The target is a UPF0033 domain-containing protein from Euryarchaeota.

Target sequence: MELKLKQIEDGVFELDVRGNACPFPQIYTELALKKIGDARLEIITDNPPSARDLPIVLKKRGYQVESEKEGDHWRIKIWK

Starting minibinder, the initial reference: SDAEEELFEAIASLYADDPEDRRILRRKFEKAVKTGDWNDFIKYRRKLMKKLGLSADSMKDDPAWTSAFWNQFYQDVVQ

Predicted starting complex, target first:
Amino acid sequence: MELKLKQIEDGVFELDVRGNACPFPQIYTELALKKIGDARLEIITDNPPSARDLPIVLKKRGYQVESEKEGDHWRIKIWK
Amino acid sequence: SDAEEELFEAIASLYADDPEDRRILRRKFEKAVKTGDWNDFIKYRRKLMKKLGLSADSMKDDPAWTSAFWNQFYQDVVQ
Repeated sequence: MELKLKQIEDGVFELDVRGNACPFPQIYTELALKKIGDARLEIITDNPPSARDLPIVLKKRGYQVESEKEGDHWRIKIWK
Repeated sequence: SDAEEELFEAIASLYADDPEDRRILRRKFEKAVKTGDWNDFIKYRRKLMKKLGLSADSMKDDPAWTSAFWNQFYQDVVQ
């Protein structure tokens, strides 16, 4: 499977998962994290349940997570 | 397959905190893949979401809770 990861700067990837309902943004996020290793990931989602749940699940696994609403979507920044 | 195992591992990482939950989730995942019927898997995953304080009830009428949608998602990711 090919994820549509976009490198937006050195060591930082963006994955746009708008149009997907929970849990698919979360599943795509997990797949991306396994692929990028220690790089930082920014998720773009327009799904409120995903924007709520993603920080919860990733923080439990030791990730640092910041979520910012940008108009009609959320940008969720994930790093260790 | 490697893609199938990768998908299961991603789902398990989100929802299965202990070995028993993971074992049951895997059993239901494997049955769903074999039969094309994801309803038991979807129901069990929702149970795990409730246990973890996640948004289990907000998606009840969403197409993403249907067996057909999950089967298509699986095909797109794995095959």

All structures and outcomes here come from a structural model, so they are plausible predictions that no experiment has checked.

## Design 1

What happens when the binder receives L14K and W70E?

Result. Predicted affinity is far lower. Binder Leu14 normally lies against target Gln26, Ile27, Glu30 and Val57, while Trp70 covers target Pro23, Phe24 and Ile27. The model cannot place the variant reliably, probably because charged side chains suit this largely nonpolar surface poorly.

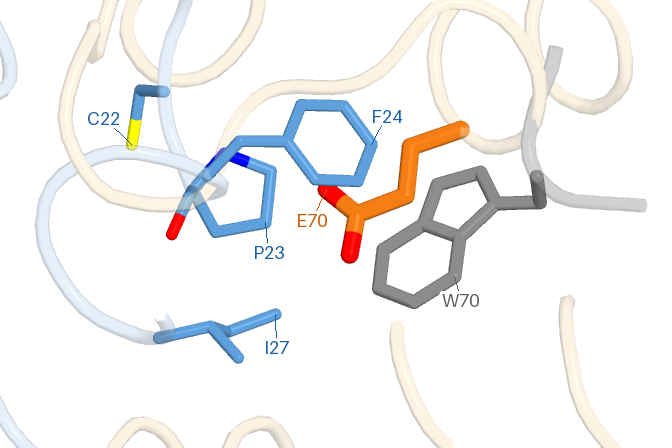
W70E overlaid on the earlier pose near target Pro23, Phe24 and Ile27, with the old side chain gray, the new one orange and target residues blue. Only one of the repeated predictions is pictured each time, with dashes for its possible hydrogen bonds; the text goes by what most predictions agree on, which may be fewer bonds.

## Design 2

How do E6L, Y15I and L52Y compare with the reference?

Result. The design ranks about the same and is not adopted. Binder Leu6 keeps target Leu31 and adds Lys34, and binder Ser13 gains hydrogen bonds to target Glu30 and Arg61. However, binder Leu14 loses target Ile27 and Glu30, Tyr52 lacks the old backbone hydrogen bond to target Lys60, and Ile15 gives up a faint touch on target Pro23. Gains and losses may cancel.

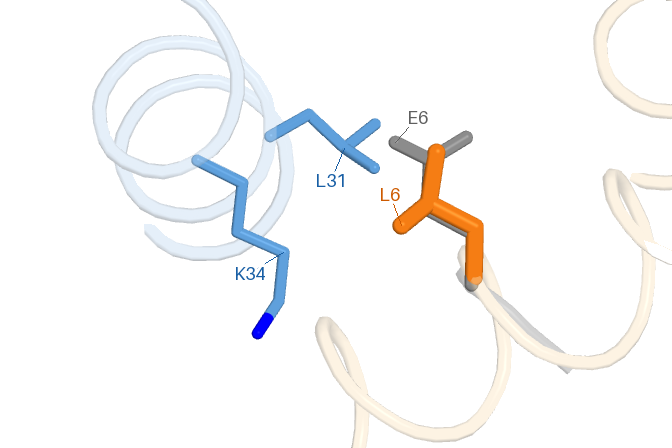
E6L beside target Leu31 and Lys34.

## Design 3

What do R45K, L54V and D62P do?

Result. They are predicted to destabilize the complex greatly. Binder Leu54 rests on target Asp53, Ile56 and Val57, which the shorter valine seems unable to reach. Its neighbor Ser55 also loses its hydrogen bonds to target Asp53. Binder Lys45 only grazes target Pro23, where arginine packed, and Pro62 remains marginal.

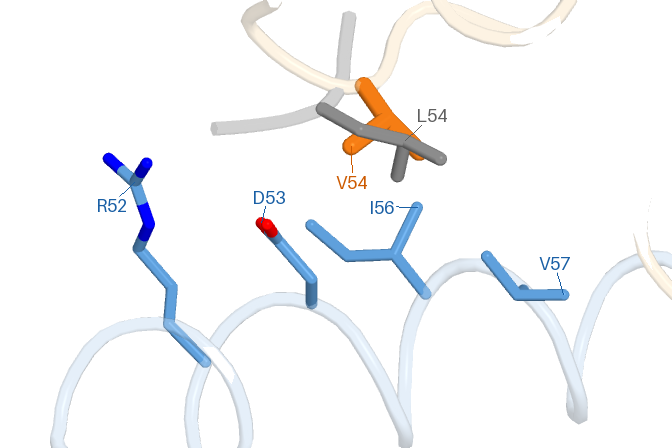
L54V with target Arg52, Asp53, Ile56 and Val57.

## Design 4

How does the binder fare with S55H and A64S?

Result. It is a poorer predicted binder. Binder Ser55 sits against target Pro49 and hydrogen-bonds to Arg52 and Asp53. Histidine retains only packing and a backbone hydrogen bond with Asp53, suggesting that a small hydroxyl fits better. Binder Ser64 stays on target Phe24 and adds a hydrogen bond to the Cys22 backbone, apparently too little to compensate.

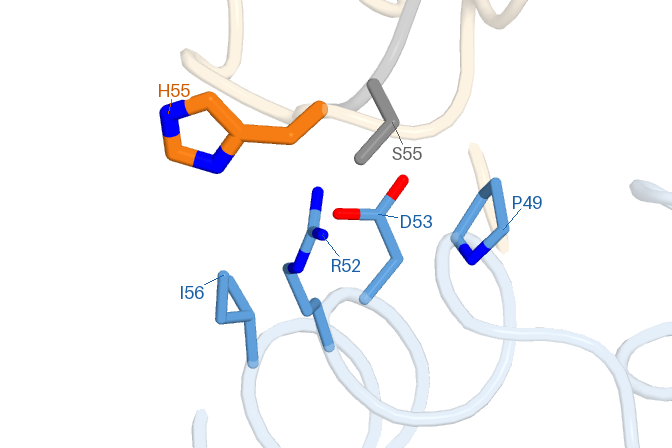
S55H with target Pro49, Arg52, Asp53 and Ile56.

## Design 5

What follows from W70L, F73V and V77Y in the binder's fourth helix?

Result. The design is far less likely to bind, by the model. Binder Trp70 and Phe73 together span target Pro23, Phe24, Ile27 and Tyr28, but their replacements reach only Phe24. Binder Tyr77 keeps target Met1 and adds Leu31, without rescuing the design. This patch seems to need broad rings as well as nonpolar character.

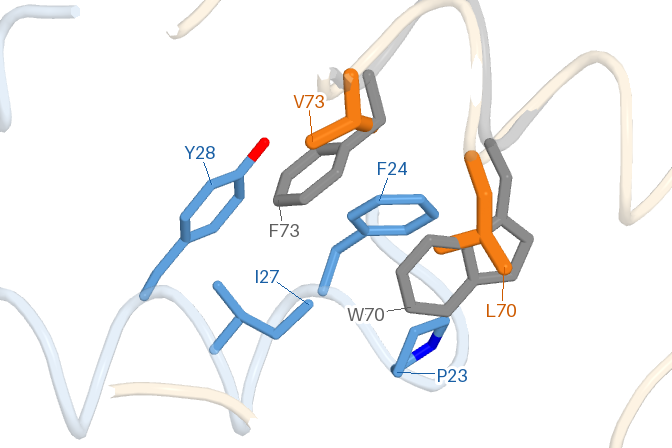
W70L and F73V facing target Pro23, Phe24, Ile27 and Tyr28.

## Design 6

Where do G53S and M59R leave the binder?

Result. Predicted affinity is essentially unchanged, and the reference stays. Binder position 53 loses its backbone hydrogen bond to target Arg52, and position 59 leaves target Cys22. Meanwhile, binder Asp76 forms a backbone hydrogen bond with target Met1. Either the lost contacts matter little or the new one offsets them.

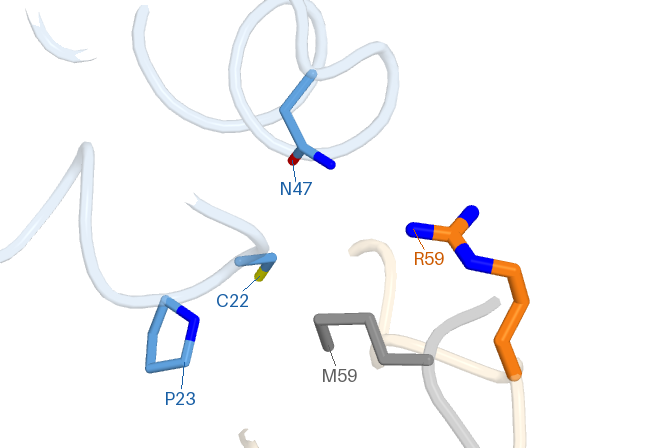
M59R near target Cys22, Pro23 and Asn47.

## Design 7

What is the effect of A10Y and L14M?

Result. The design ranks far lower. No dependable pose emerges, so the new contacts are unknown. In the reference, binder Ala10 sits against target Leu31, where a tyrosine may be too bulky. Flexible methionine may also fit less well than binder Leu14 around target Ile27 and Val57. Either edit could be responsible.

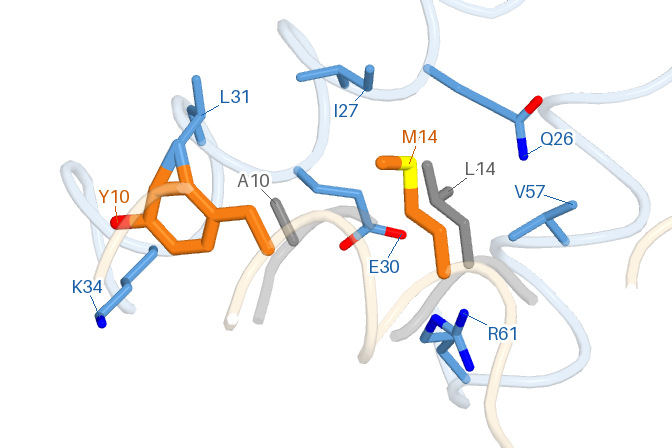
L14M and A10Y with target Gln26, Ile27, Glu30, Leu31, Lys34 and Val57.

## Design 8

How does the model judge E6M with E9R?

Result. Predicted affinity is lower. Binder Met6 only brushes target Leu31, where glutamate packed, and Arg9 loses Glu9's slight contact with target Lys34. Removing two negative charges and adding a positive one near that lysine plausibly makes the approach less favorable.

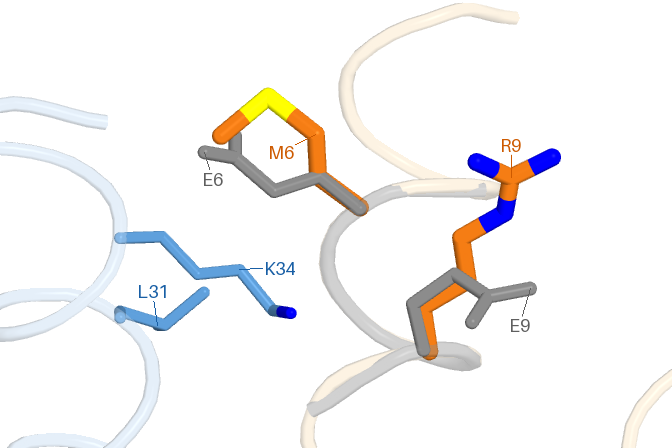
E6M and E9R near target Leu31 and Lys34.

## Design 9

What comes of D17W and S58A in the binder's loops?

Result. The pair is predicted to stabilize the complex, and this design becomes the reference. Binder Ala58 settles onto target Pro49, which serine hardly reached, and a methyl group plausibly suits that nonpolar ring. Binder Glu6 now packs against target Lys34, and Tyr15 against target Pro23. Like the aspartate it replaces, Trp17 has no lasting target contact here, so its contribution is unclear.

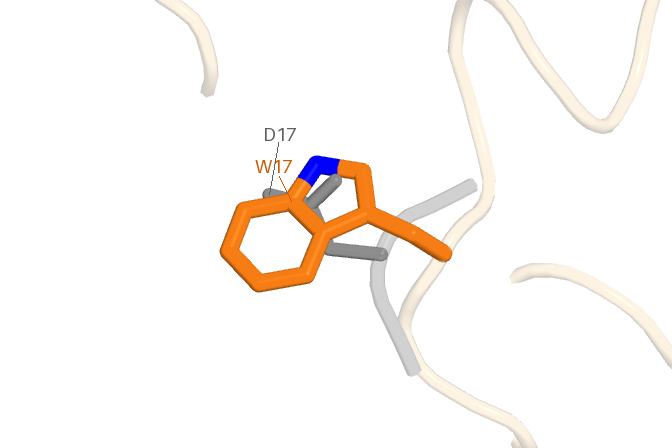
D17W, with no target residue close enough to be drawn.

## Design 10

What do D18T, D37N and F69E do to the new reference?

Result. They give a poorer predicted binder. Binder positions 18 and 37 have no steady target contact before or after. Binder Phe69 lies on target Phe24, and glutamate abandons this aromatic pairing, the likeliest cause. The pose shifts, giving binder Asp61 a salt bridge to target Arg52 but undoing contacts made by binder Glu6, Tyr15 and Gly53.

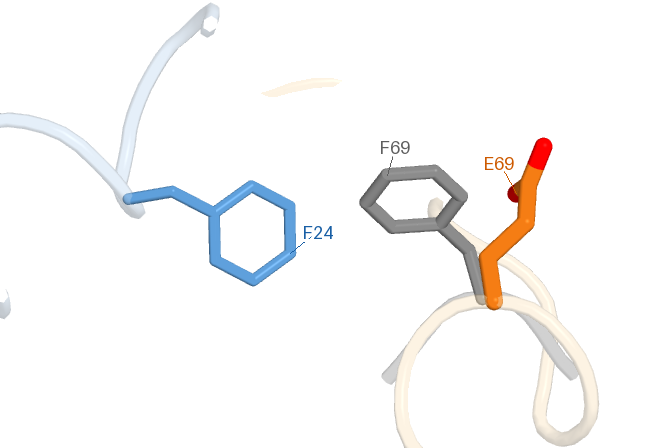
F69E beside target Phe24.

## Design 11

How do E6H and L7I affect the complex?

Result. The model predicts strong destabilization. Binder His6 still lies against target Lys34, though without glutamate's complementary charge. Binder Ile7 loses leucine's light touch on target Ile27 and Leu31. These modest contact changes do not explain so large a drop.

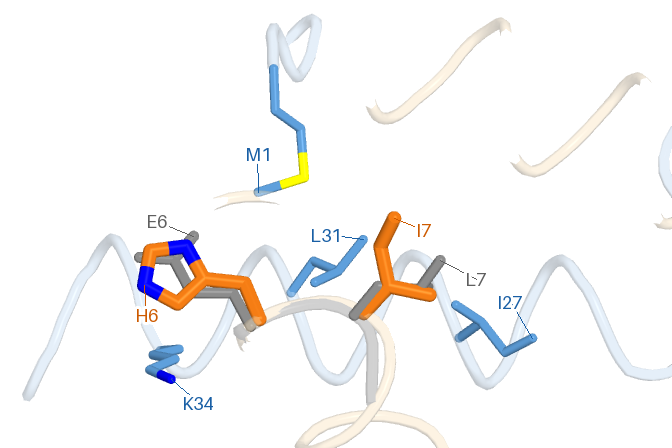
E6H and L7I with target Met1, Ile27, Leu31 and Lys34.

## Design 12

What happens with L14Y, M49K and G53E?

Result. Predicted affinity falls sharply. Binder Tyr14 keeps target Gln26 and reaches Val57 but loses Ile27 and Glu30, suggesting that the ring cannot sit where leucine does. Binder Lys49 stays peripheral, and Glu53 lacks glycine's backbone hydrogen bond to target Arg52. Binder Ala58 and Met59 also come away from target Pro49 and Cys22, so two regions suffer together.

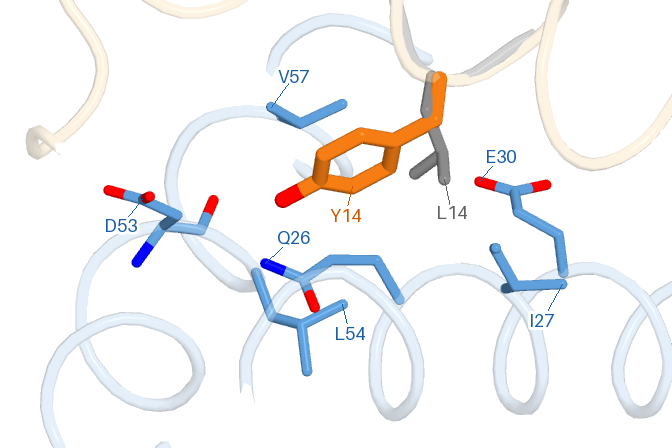
L14Y with target Gln26, Ile27, Glu30 and Val57.

## Design 13

Where does a design with A10P, F69Q and F73L rank?

Result. It ranks far below the reference. Binder Gln69 leaves target Phe24, while Leu73 keeps Phe24 but loses Ile27 and Tyr28, as valine did in Design 5. Binder Pro10 adds target Ile27 and Glu30 to its Leu31 contact, yet proline may distort the helix. Consistent with that, nearby binder Glu6 and Leu14 both lose packing.

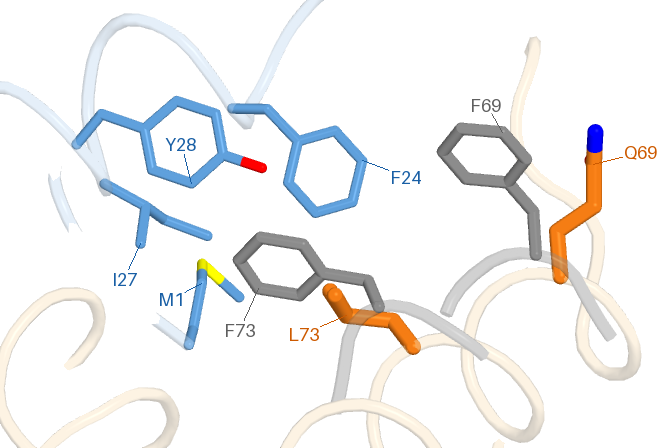
F73L and F69Q with target Met1, Phe24, Ile27 and Tyr28.

## Design 14

What do L54F, S55N and A58F do within one binder loop?

Result. By the model, binding becomes much less likely. Binder Phe54 retains target Asp53, Ile56 and Val57, and Phe58 retains target Pro49. Asn55, however, loses all of serine's contacts, and Gly53 loses its hydrogen bond to target Arg52. The larger side chains may crowd the loop out of its hydrogen-bonding position.

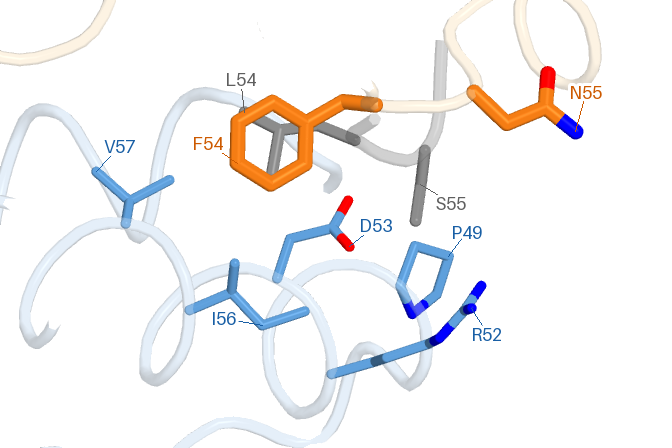
L54F and S55N with target Pro49, Arg52, Asp53, Ile56 and Val57.

## Design 15

How does the binder respond to S13R and R45L?

Result. It is a much poorer predicted binder. Binder Arg13 loses serine's slight contacts with target Glu30 and Arg61, perhaps repelled by the latter, and Leu45 leaves target Pro23. The pose shifts, breaking binder Ser55's hydrogen bond to target Arg52 along with packing by binder Glu6 and Met59.

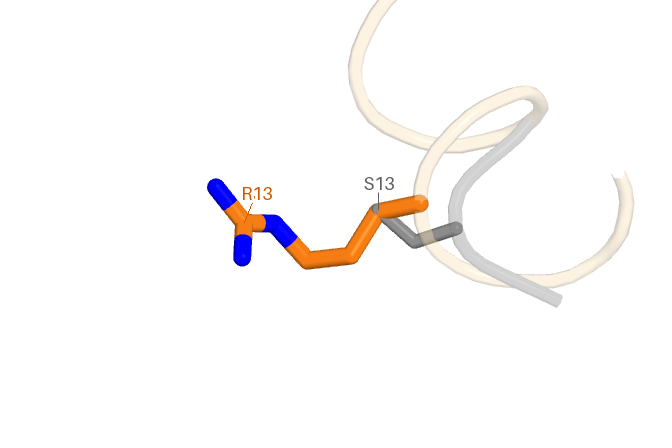
S13R with the old binder laid onto the new pose and no target residue close enough to be drawn.

## Design 16

What is the outcome of P19E, R45L and S67D?

Result. Predicted affinity is higher, and this design becomes the reference. Binder positions 19 and 67 make no steady target contact before or after, and Leu45 only skims target Pro23. Binder Leu14 regains target Val57, while Ala58 loses target Pro49. These contacts do not clearly explain the gain, which may involve the binder's own fold or charge. Since R45L is tolerated here, S13R becomes the likelier cause of the drop in Design 15.

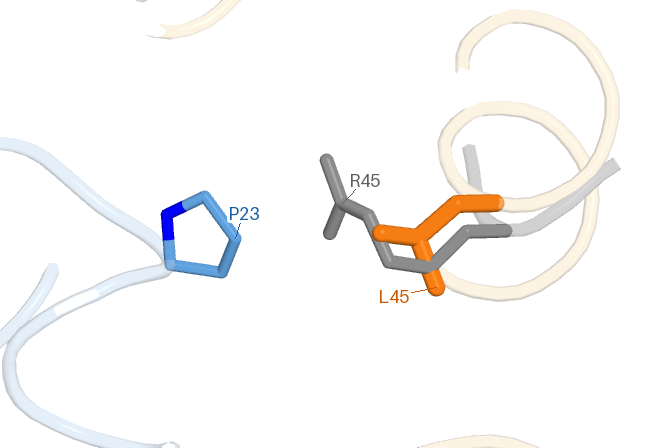
R45L beside target Pro23.

## What the target wants

Design 16 is the best overall and ranks far above the start, carrying D17W, P19E, R45L, S58A and S67D.

Final sequence: SDAEEELFEAIASLYAWDEEDRRILRRKFEKAVKTGDWNDFIKYLRKLMKKLGLSADAMKDDPAWTDAFWNQFYQDVVQ

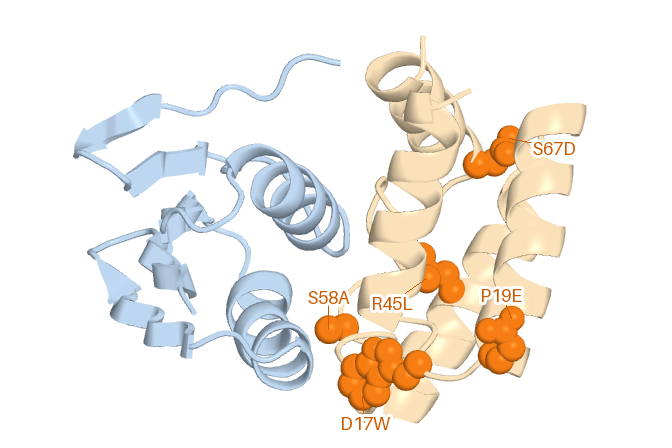
The final complex, with the target pale blue, the binder pale orange and side chains that differ from the start as orange spheres.

The predictions favor aromatic side chains over target Pro23, Phe24, Ile27 and Tyr28, supplied by binder Trp70 and Phe73, with Phe69 also worth keeping. In the confidently modelled final interface, binder Tyr15 and Trp65 join them at target Pro23, and Trp17 now lies on target Val57 and Lys60.

Along the binder's first helix, the predictions favor a small Ala10 against target Leu31 and aliphatic Ile11 and Leu14 around target Ile27. Binder Glu6 finishes with a salt bridge to target Lys34. In the binder's long loop, they favor Leu54 on target Ile56 and Val57, and a compact Ser55 hydrogen-bonded to target Asp53.

They disfavor charged or smaller replacements for the aromatics, tyrosine or proline at binder position 10, larger residues at 55, replacing either interface leucine at 14 or 54, and arginine at 9 or 13. Because every design combines edits, these preferences for single positions remain inferences.